Engineer: The target is the DUF7455 domain-containing protein from an unclassified Curtobacterium, with this sequence: MPSNAPTIETIPTEQKPAARQFNTSDRCDVGGCGAQAYGAASFASGELLFCGHHTTKYLAALEKQAYAVIDNRDAIVGK

The starting minibinder is: GETYPAIIMSDDGTYIVAISKDGGKKWDVAEVKFDSKELEAEIKAALKAKGKAQNIRVTVKSRSVNDDGDPVVNAVEAEILN

Modelled complex:
């Protein structure tokens, strides 16, 4: 049995994108909305935040044309 | 009208834009009405060719709210950024 092969060193350093976690201070970017954000879309020039309603409403456009979409409505599962 | 950096995208004929009034720190999302058919055609073609949201500089004439309560901007010019 072989045994002392060197292990690939590079530690998998996990880097969390800022858009992966939401708190109650994160607000929907749709003008005039102001509801808590539960979704995010990433673009080359920035990130956009959306409440649950606007995430659902614009999801098709976001999925087609954003780099990534995060739907994290469960992040405020509590009350 | 004033001109802002923006990100524009569409789905099935609905256009939305994210506009920054402070150099990319805060974005304000709204639906878009184009004031000319030529502008709309240029944006539509750019989105189709790229397949992804397009960076633009948009000139806004006015703002309104549709029956869904969602903001709408009337865009009179847009410059496609490389």
């Amino acid at each position: 049995m072989p045994s002392n092969a060197p292990t690939i060193e590079t530690i998998p350093t996990e880097q969390k994108p800022a858009a992966r976690q939401f708190n109650t201070s994160d607000r929907c970017d749709v003008g005039g909305c102001g509801a808590q954000a539960y979704g995010a879309a990433s673009f080359a020039s920035g990130e956009l935040l959306f409440c649950g309603h606007h995430t659902t409403k614009y999801l098709a456009a976001l999925e087609k044309q954003a780099y990534a979409v995060i739907d994290n409505r469960d992040a405020i599962v509590g009350k | 009208g004033e001109t802002y950096p923006a990100i524009i995208m569409s789905d099935d004929g609905t256009y939305i834009v994210a506009i920054s009034k402070d150099g990319g720190k805060k974005w304000d999302v709204a639906e878009v009405k184009f004031d000319s058919k030529e502008l709309e055609a240029e944006i539509k073609a750019a989105l189709k060719a790229k397949g992804k949201a397009q960076n633009i500089r948009v000139t806004v004439k006015s703002r309104s709210v549709n029956d869904d309560g969602d903001p709408v901007v009337n865009a009179v010019e847009a410059e496609i950024l490389n």

Analyst: Every structure and every change in binding described here is a computed prediction, not a measurement.

Engineer: What does A53→P/D70→N do to the binder?

Analyst: It underperforms the start by a wide margin in silico. Binder P53 still rests against target F43 and Q65, but the backbone hydrogen bond to Q65 disappears, plausibly because proline has no amide hydrogen. Binder N70 keeps the hydrogen bond to target H54 and, being neutral, gives up the salt bridge with K57. Either mutation could be responsible.

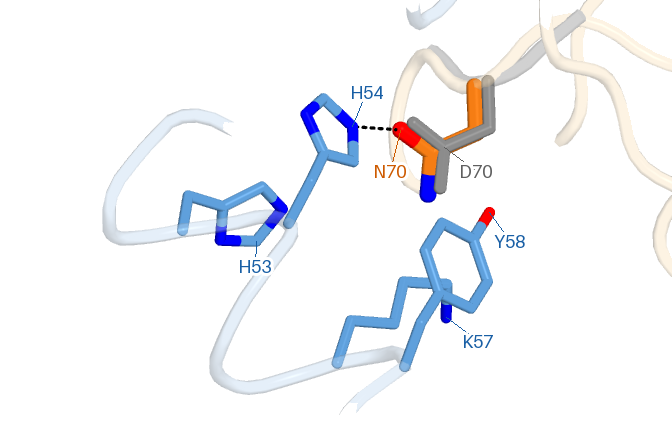
Binder D70→N near target H53, H54, K57 and Y58, with the old side chain gray, the new one orange and target residues blue. These views use one predicted model apiece and draw its polar contacts as dashes; a bond that most other predictions lack is treated as absent in the text.

Engineer: What about M9→Y/D11→N, again from the start?

Analyst: That design is superior by the score and becomes the running best. Binder M9 touches target F43 and Q65, whereas Y9 lies against the helical residues Y58, A61, L62 and Q65. Binder D11 contacts target A60 and A61 and pairs with the charge of K64, while N11 sits against Y58 and A61. Elsewhere, binder K52 gains a hydrogen bond to the target's K64 backbone, and binder E31 loses its polar links to target K57 and Y58. A broad ring may cover this helix better, though the credit belongs to the pair.

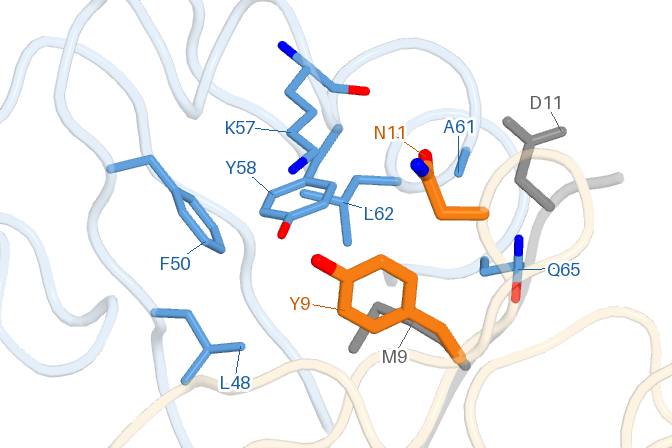
Binder M9→Y/D11→N with target Y58, A61, L62, Q65 and their neighbors.

Engineer: With those carried forward, how does A18→Y/N55→H fare?

Analyst: It is far inferior by the score, and no reliable bound arrangement emerges. In the running best, binder A18 meets target L48 and binder N55 hydrogen-bonds to target S45. Tyrosine may be too large for the alanine's space, but that is only an inference.

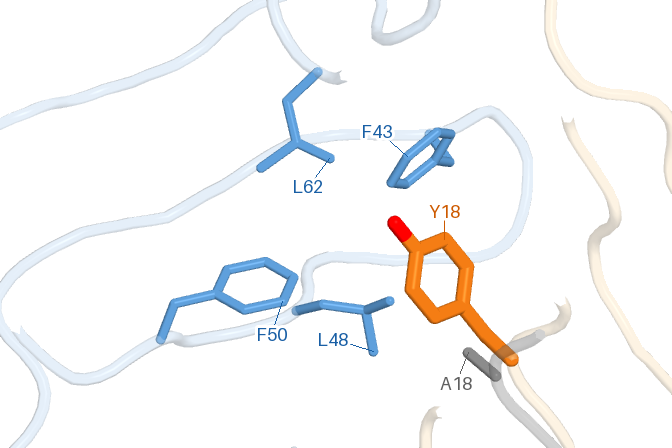
Binder A18→Y with target F43, L48, F50 and L62.

Engineer: And A53→P/R63→T?

Analyst: In silico, it underperforms heavily. Binder P53 moves from target F43 and Q65 to L62 and Y67, losing the backbone bond, and binder Y9 loses much of its packing against the helix despite a new hydrogen bond. Binder position 63 makes no lasting contact either way. Both proline designs lack the bond to target Q65, which suggests that it matters.

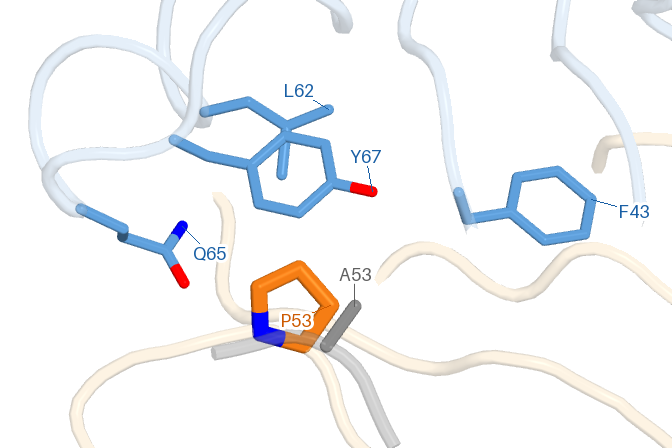
Binder A53→P with target F43, L62, Q65 and Y67.

Engineer: How does I16→V/P71→N compare?

Analyst: It is about level with the running best by the score and is not kept. The smaller binder V16 still reaches target Y58. Binder position 71 exchanges contact with target V30 and G31 for a hydrogen bond to the G31 backbone. Binder Y9 also slips off target A61, with no evident net cost.

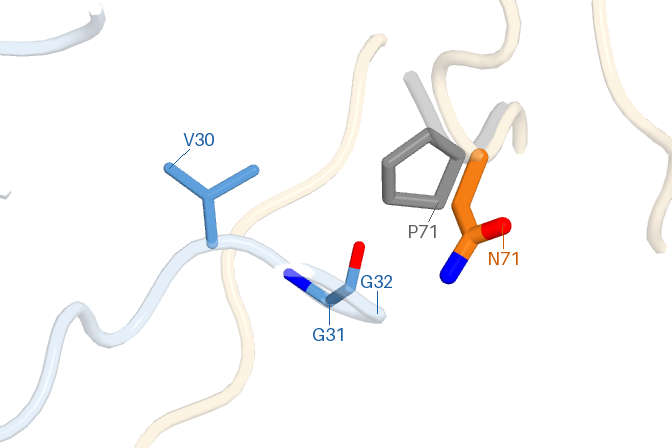
Binder P71→N with target V30, G31 and G32.

Engineer: What happens with N11→Y/K26→D?

Analyst: The design is markedly inferior by the score. Binder Y11 keeps target A61 but loses Y58, and binder Y9 trades its packing against that tyrosine for a hydrogen bond to its backbone. Binder E31 regains target Y58, while binder K52 lets go of target K64. Binder K26 grazes target D29 and D26 does not, so repulsion between the acids might add to the disturbance at the helix.

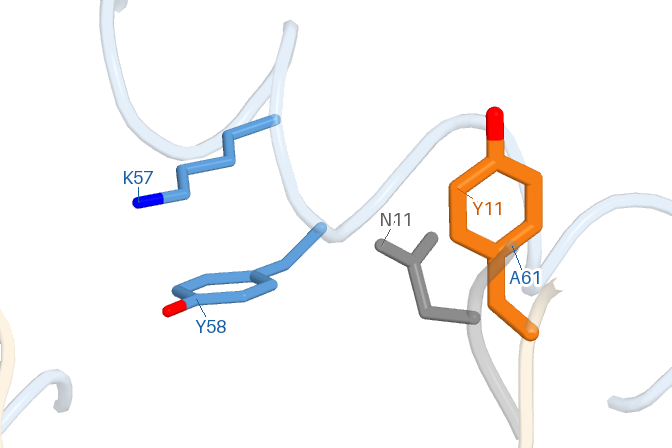
Binder N11→Y with target K57, Y58 and A61.

Engineer: And Y9→K/V29→A?

Analyst: This one underperforms severely in silico, and its placement on the target is uncertain. It removes the ring facing the target helix and shortens binder V29, which pairs backbones with target D29 and G31 and nestles against V30, L48 and F50. Losing nonpolar surface at both sites is a plausible cause.

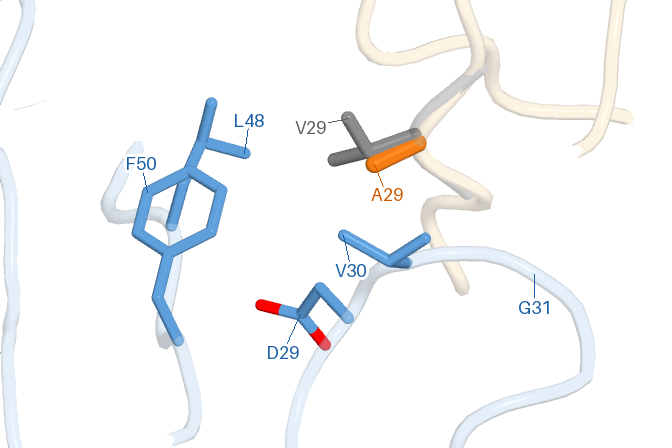
Binder V29→A, laid onto the earlier design's pose, with target D29, V30, G31, L48 and F50.

Engineer: What comes of N11→M/K52→N?

Analyst: By the score, it is much inferior. Binder M11 adds target L62 to the Y58 and A61 contacts, while binder N52 stays beside target Q65 without the bond to the K64 backbone. Binder Y9 shifts from target Y58 and A61 toward F43 and L48, and binder I7 leaves target F43 for S45. Methionine may be competing with the binder's tyrosine for the helix.

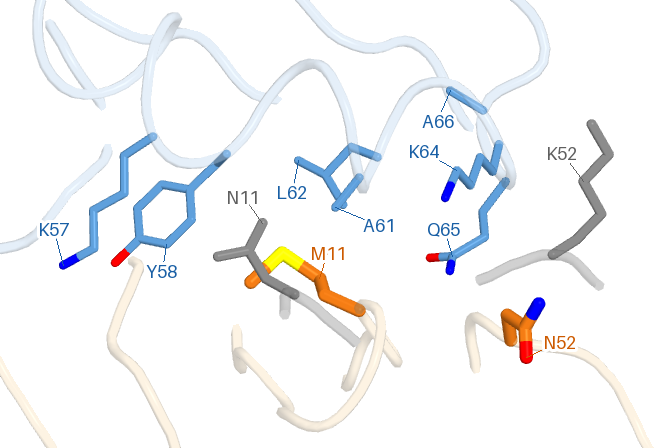
Binder N11→M/K52→N with target residues including Y58, A61, L62, K64 and Q65.

Engineer: How about G24→H/A53→V?

Analyst: It underperforms greatly in silico. Binder H24 loses a faint contact with target S45, and binder V53 keeps everything alanine has, so the local contacts explain little. Farther off, binder Y9 stops packing against target Y58, binder V29 leaves target L48, and binder D28 loses its bond to target G31. Some new contacts form too, so the extra bulk may reseat the binder.

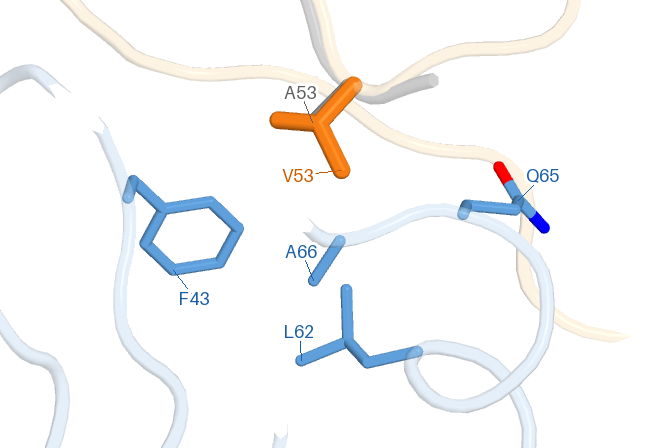
Binder A53→V with target F43, L62, Q65 and A66.

Engineer: What does N11→A/I16→W give?

Analyst: A design far inferior by the score. Binder A11 only brushes target Y58 and A61. Binder W16 meets target Y58 as isoleucine does, but binder Y9 loses both Y58 and A61. The large indole may crowd this patch, or alanine may leave it underfilled.

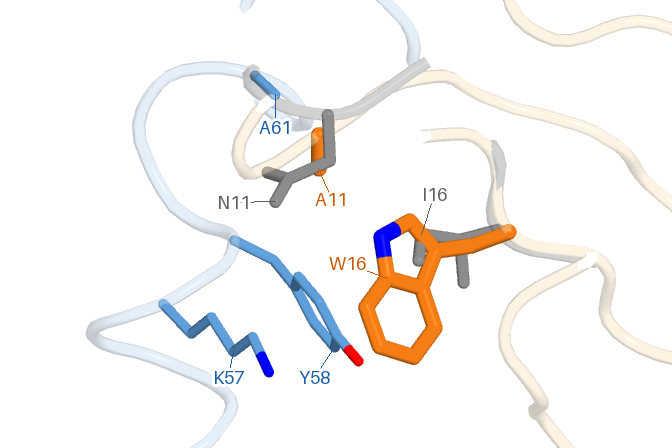
Binder N11→A/I16→W with target K57, Y58 and A61, the old binder laid onto the new pose.

Engineer: And N55→L/D68→N?

Analyst: It outperforms the running best in silico and takes its place. Binder L55 leans against target S45 where asparagine makes a hydrogen bond. Binder N68 drops the salt bridge to target K57 and has no stable contact, and binder D28 loses its bond to the target's G31 backbone. These losses do not explain a gain. Leucine may suit the strand or cost less to bury, but neither mutation appears alone.

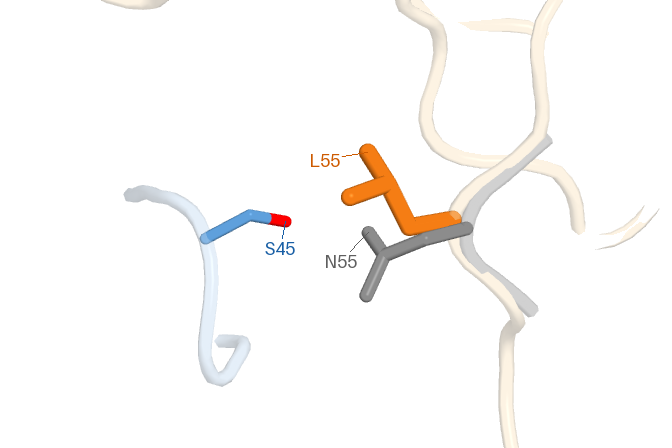
Binder N55→L with target S45.

Engineer: Building on that design, what about W27→F/V29→T?

Analyst: It is inferior by a large margin on the score, with no dependable model of the complex. Binder W27 covers target S45 and L48, and binder V29 shares L48 and reaches F50. Phenylalanine offers less surface, and threonine puts a hydroxyl where valine has a methyl, so both may suit this greasy patch poorly.

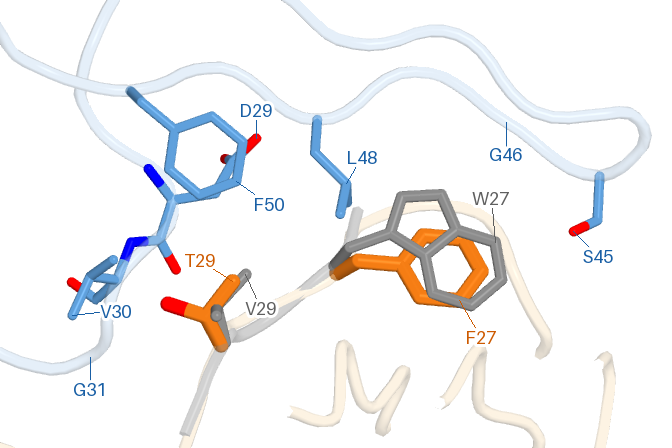
Binder W27→F/V29→T, laid onto the earlier design's pose, with target residues including V30, S45, L48 and F50.

Engineer: How does N11→Y/D28→A do?

Analyst: In silico it underperforms sharply, and the new contacts are too uncertain to read. Binder D28 only skims target D29, V30 and G31 in the running best, whereas binder N11 sits against target Y58 and A61. Both designs with Y11 fall far behind, which casts suspicion on its bulk without isolating it.

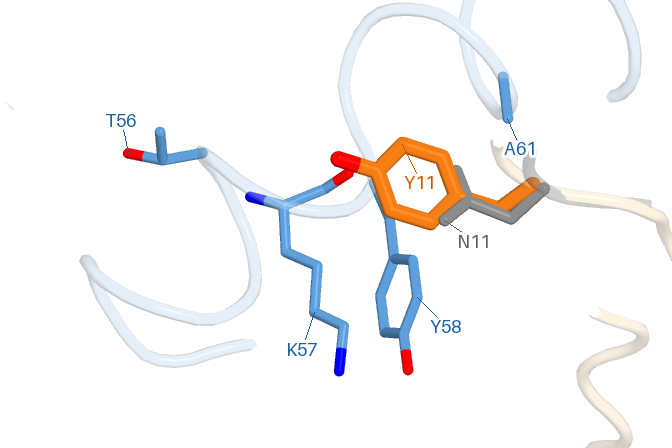
Binder N11→Y, laid onto the earlier design's pose, with target T56, K57, Y58 and A61.

Engineer: What about Y9→M/S10→R?

Analyst: That is inferior by the score. Binder M9 keeps target L62 and Q65 but takes F43 in place of Y58 and A61. Binder R10 retains the backbone bond to target Q65 and loses serine's side-chain bond, while binder K52 releases target K64. This fits a preference for tyrosine at binder position 9, although arginine may share the blame.

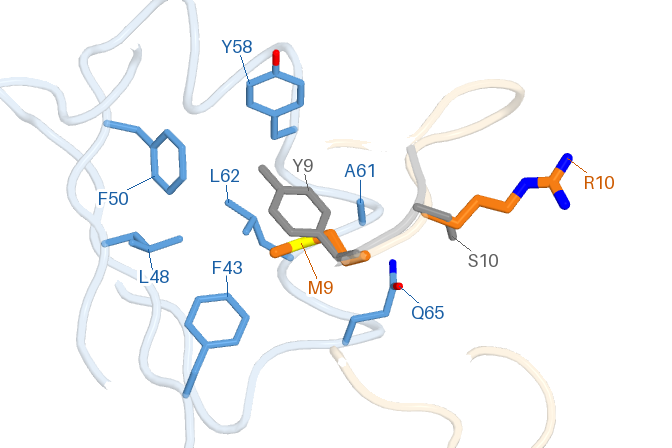
Binder Y9→M/S10→R with target residues including F43, Y58, A61, L62 and Q65.

Engineer: And N11→G/K26→A?

Analyst: The design strongly underperforms in silico and cannot be placed with confidence. Glycine removes the side chain facing target Y58 and A61 and may loosen the binder's strand. Alanine removes the salt bridge that binder K26 makes with target D29 in the running best. Either loss could matter.

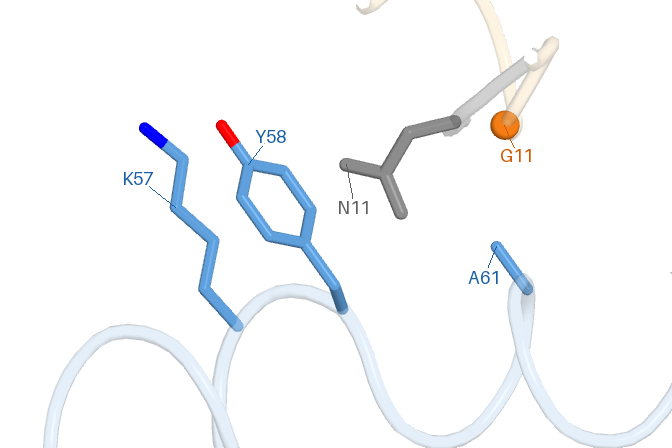
Binder N11→G, laid onto the earlier design's pose, with target K57, Y58 and A61.

Engineer: What happens with K52→V/D70→E?

Analyst: It roughly ties in silico, so the running best stays. Binder V52 still touches target Q65 but lacks the bond to the K64 backbone. Binder E70 swaps the salt bridge with target K57 for a hydrogen bond and packing with H54. Binder D28 regains target G31 and binder Y9 loses target A61, so gains and losses may cancel.

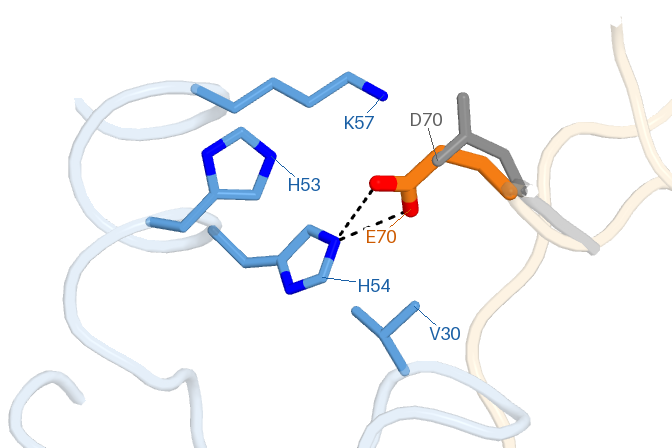
Binder D70→E with target V30, H53, H54 and K57.

Engineer: Which design is best overall?

Analyst: The one carrying M9→Y/D11→N/N55→L/D68→N, which outperforms the start in silico and has a confidently predicted interface. Its sequence is: GETYPAIIYSNDGTYIVAISKDGGKKWDVAEVKFDSKELEAEIKAALKAKGKAQLIRVTVKSRSVNDNGDPVVNAVEAEILN

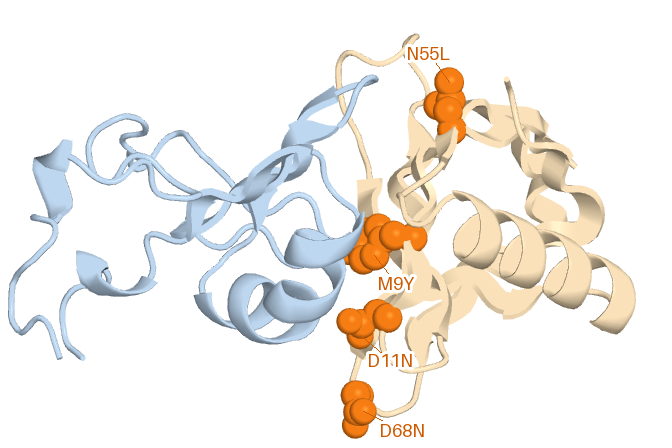
The whole final complex, with the target pale blue, the binder pale orange and side chains that differ from the start as orange spheres.

Engineer: So what does this target want from a binder?

Analyst: At the target helix, the predictions favor tyrosine at binder position 9, spanning target Y58, A61, L62 and Q65, with a compact, neutral asparagine at binder position 11. Loss of packing between binder Y9 and target Y58 recurs in designs that underperform, while losing its A61 contact alone is tolerated. They also favor a small alanine at binder position 53 and serine at 10, both hydrogen-bonded to target Q65.

Around target L48 and F50, the predictions favor keeping the binder's nonpolar set of small A18, broad W27 and branched V29, whose backbone pairs with target D29 and G31. Binder I7 covers target F43, and leucine at binder position 55, together with N68, is favored beside target S45. There is some freedom at binder positions 52, 70 and 71, valine is tolerated at 16, and salt bridges to target K57 appear dispensable.

The predictions disfavor designs with proline or valine at binder position 53, large rings at 11, 16 or 18, other replacements of N11, or less nonpolar surface at 9, 27 and 29. Because every mutation comes with a partner, each preference for a single position remains an inference.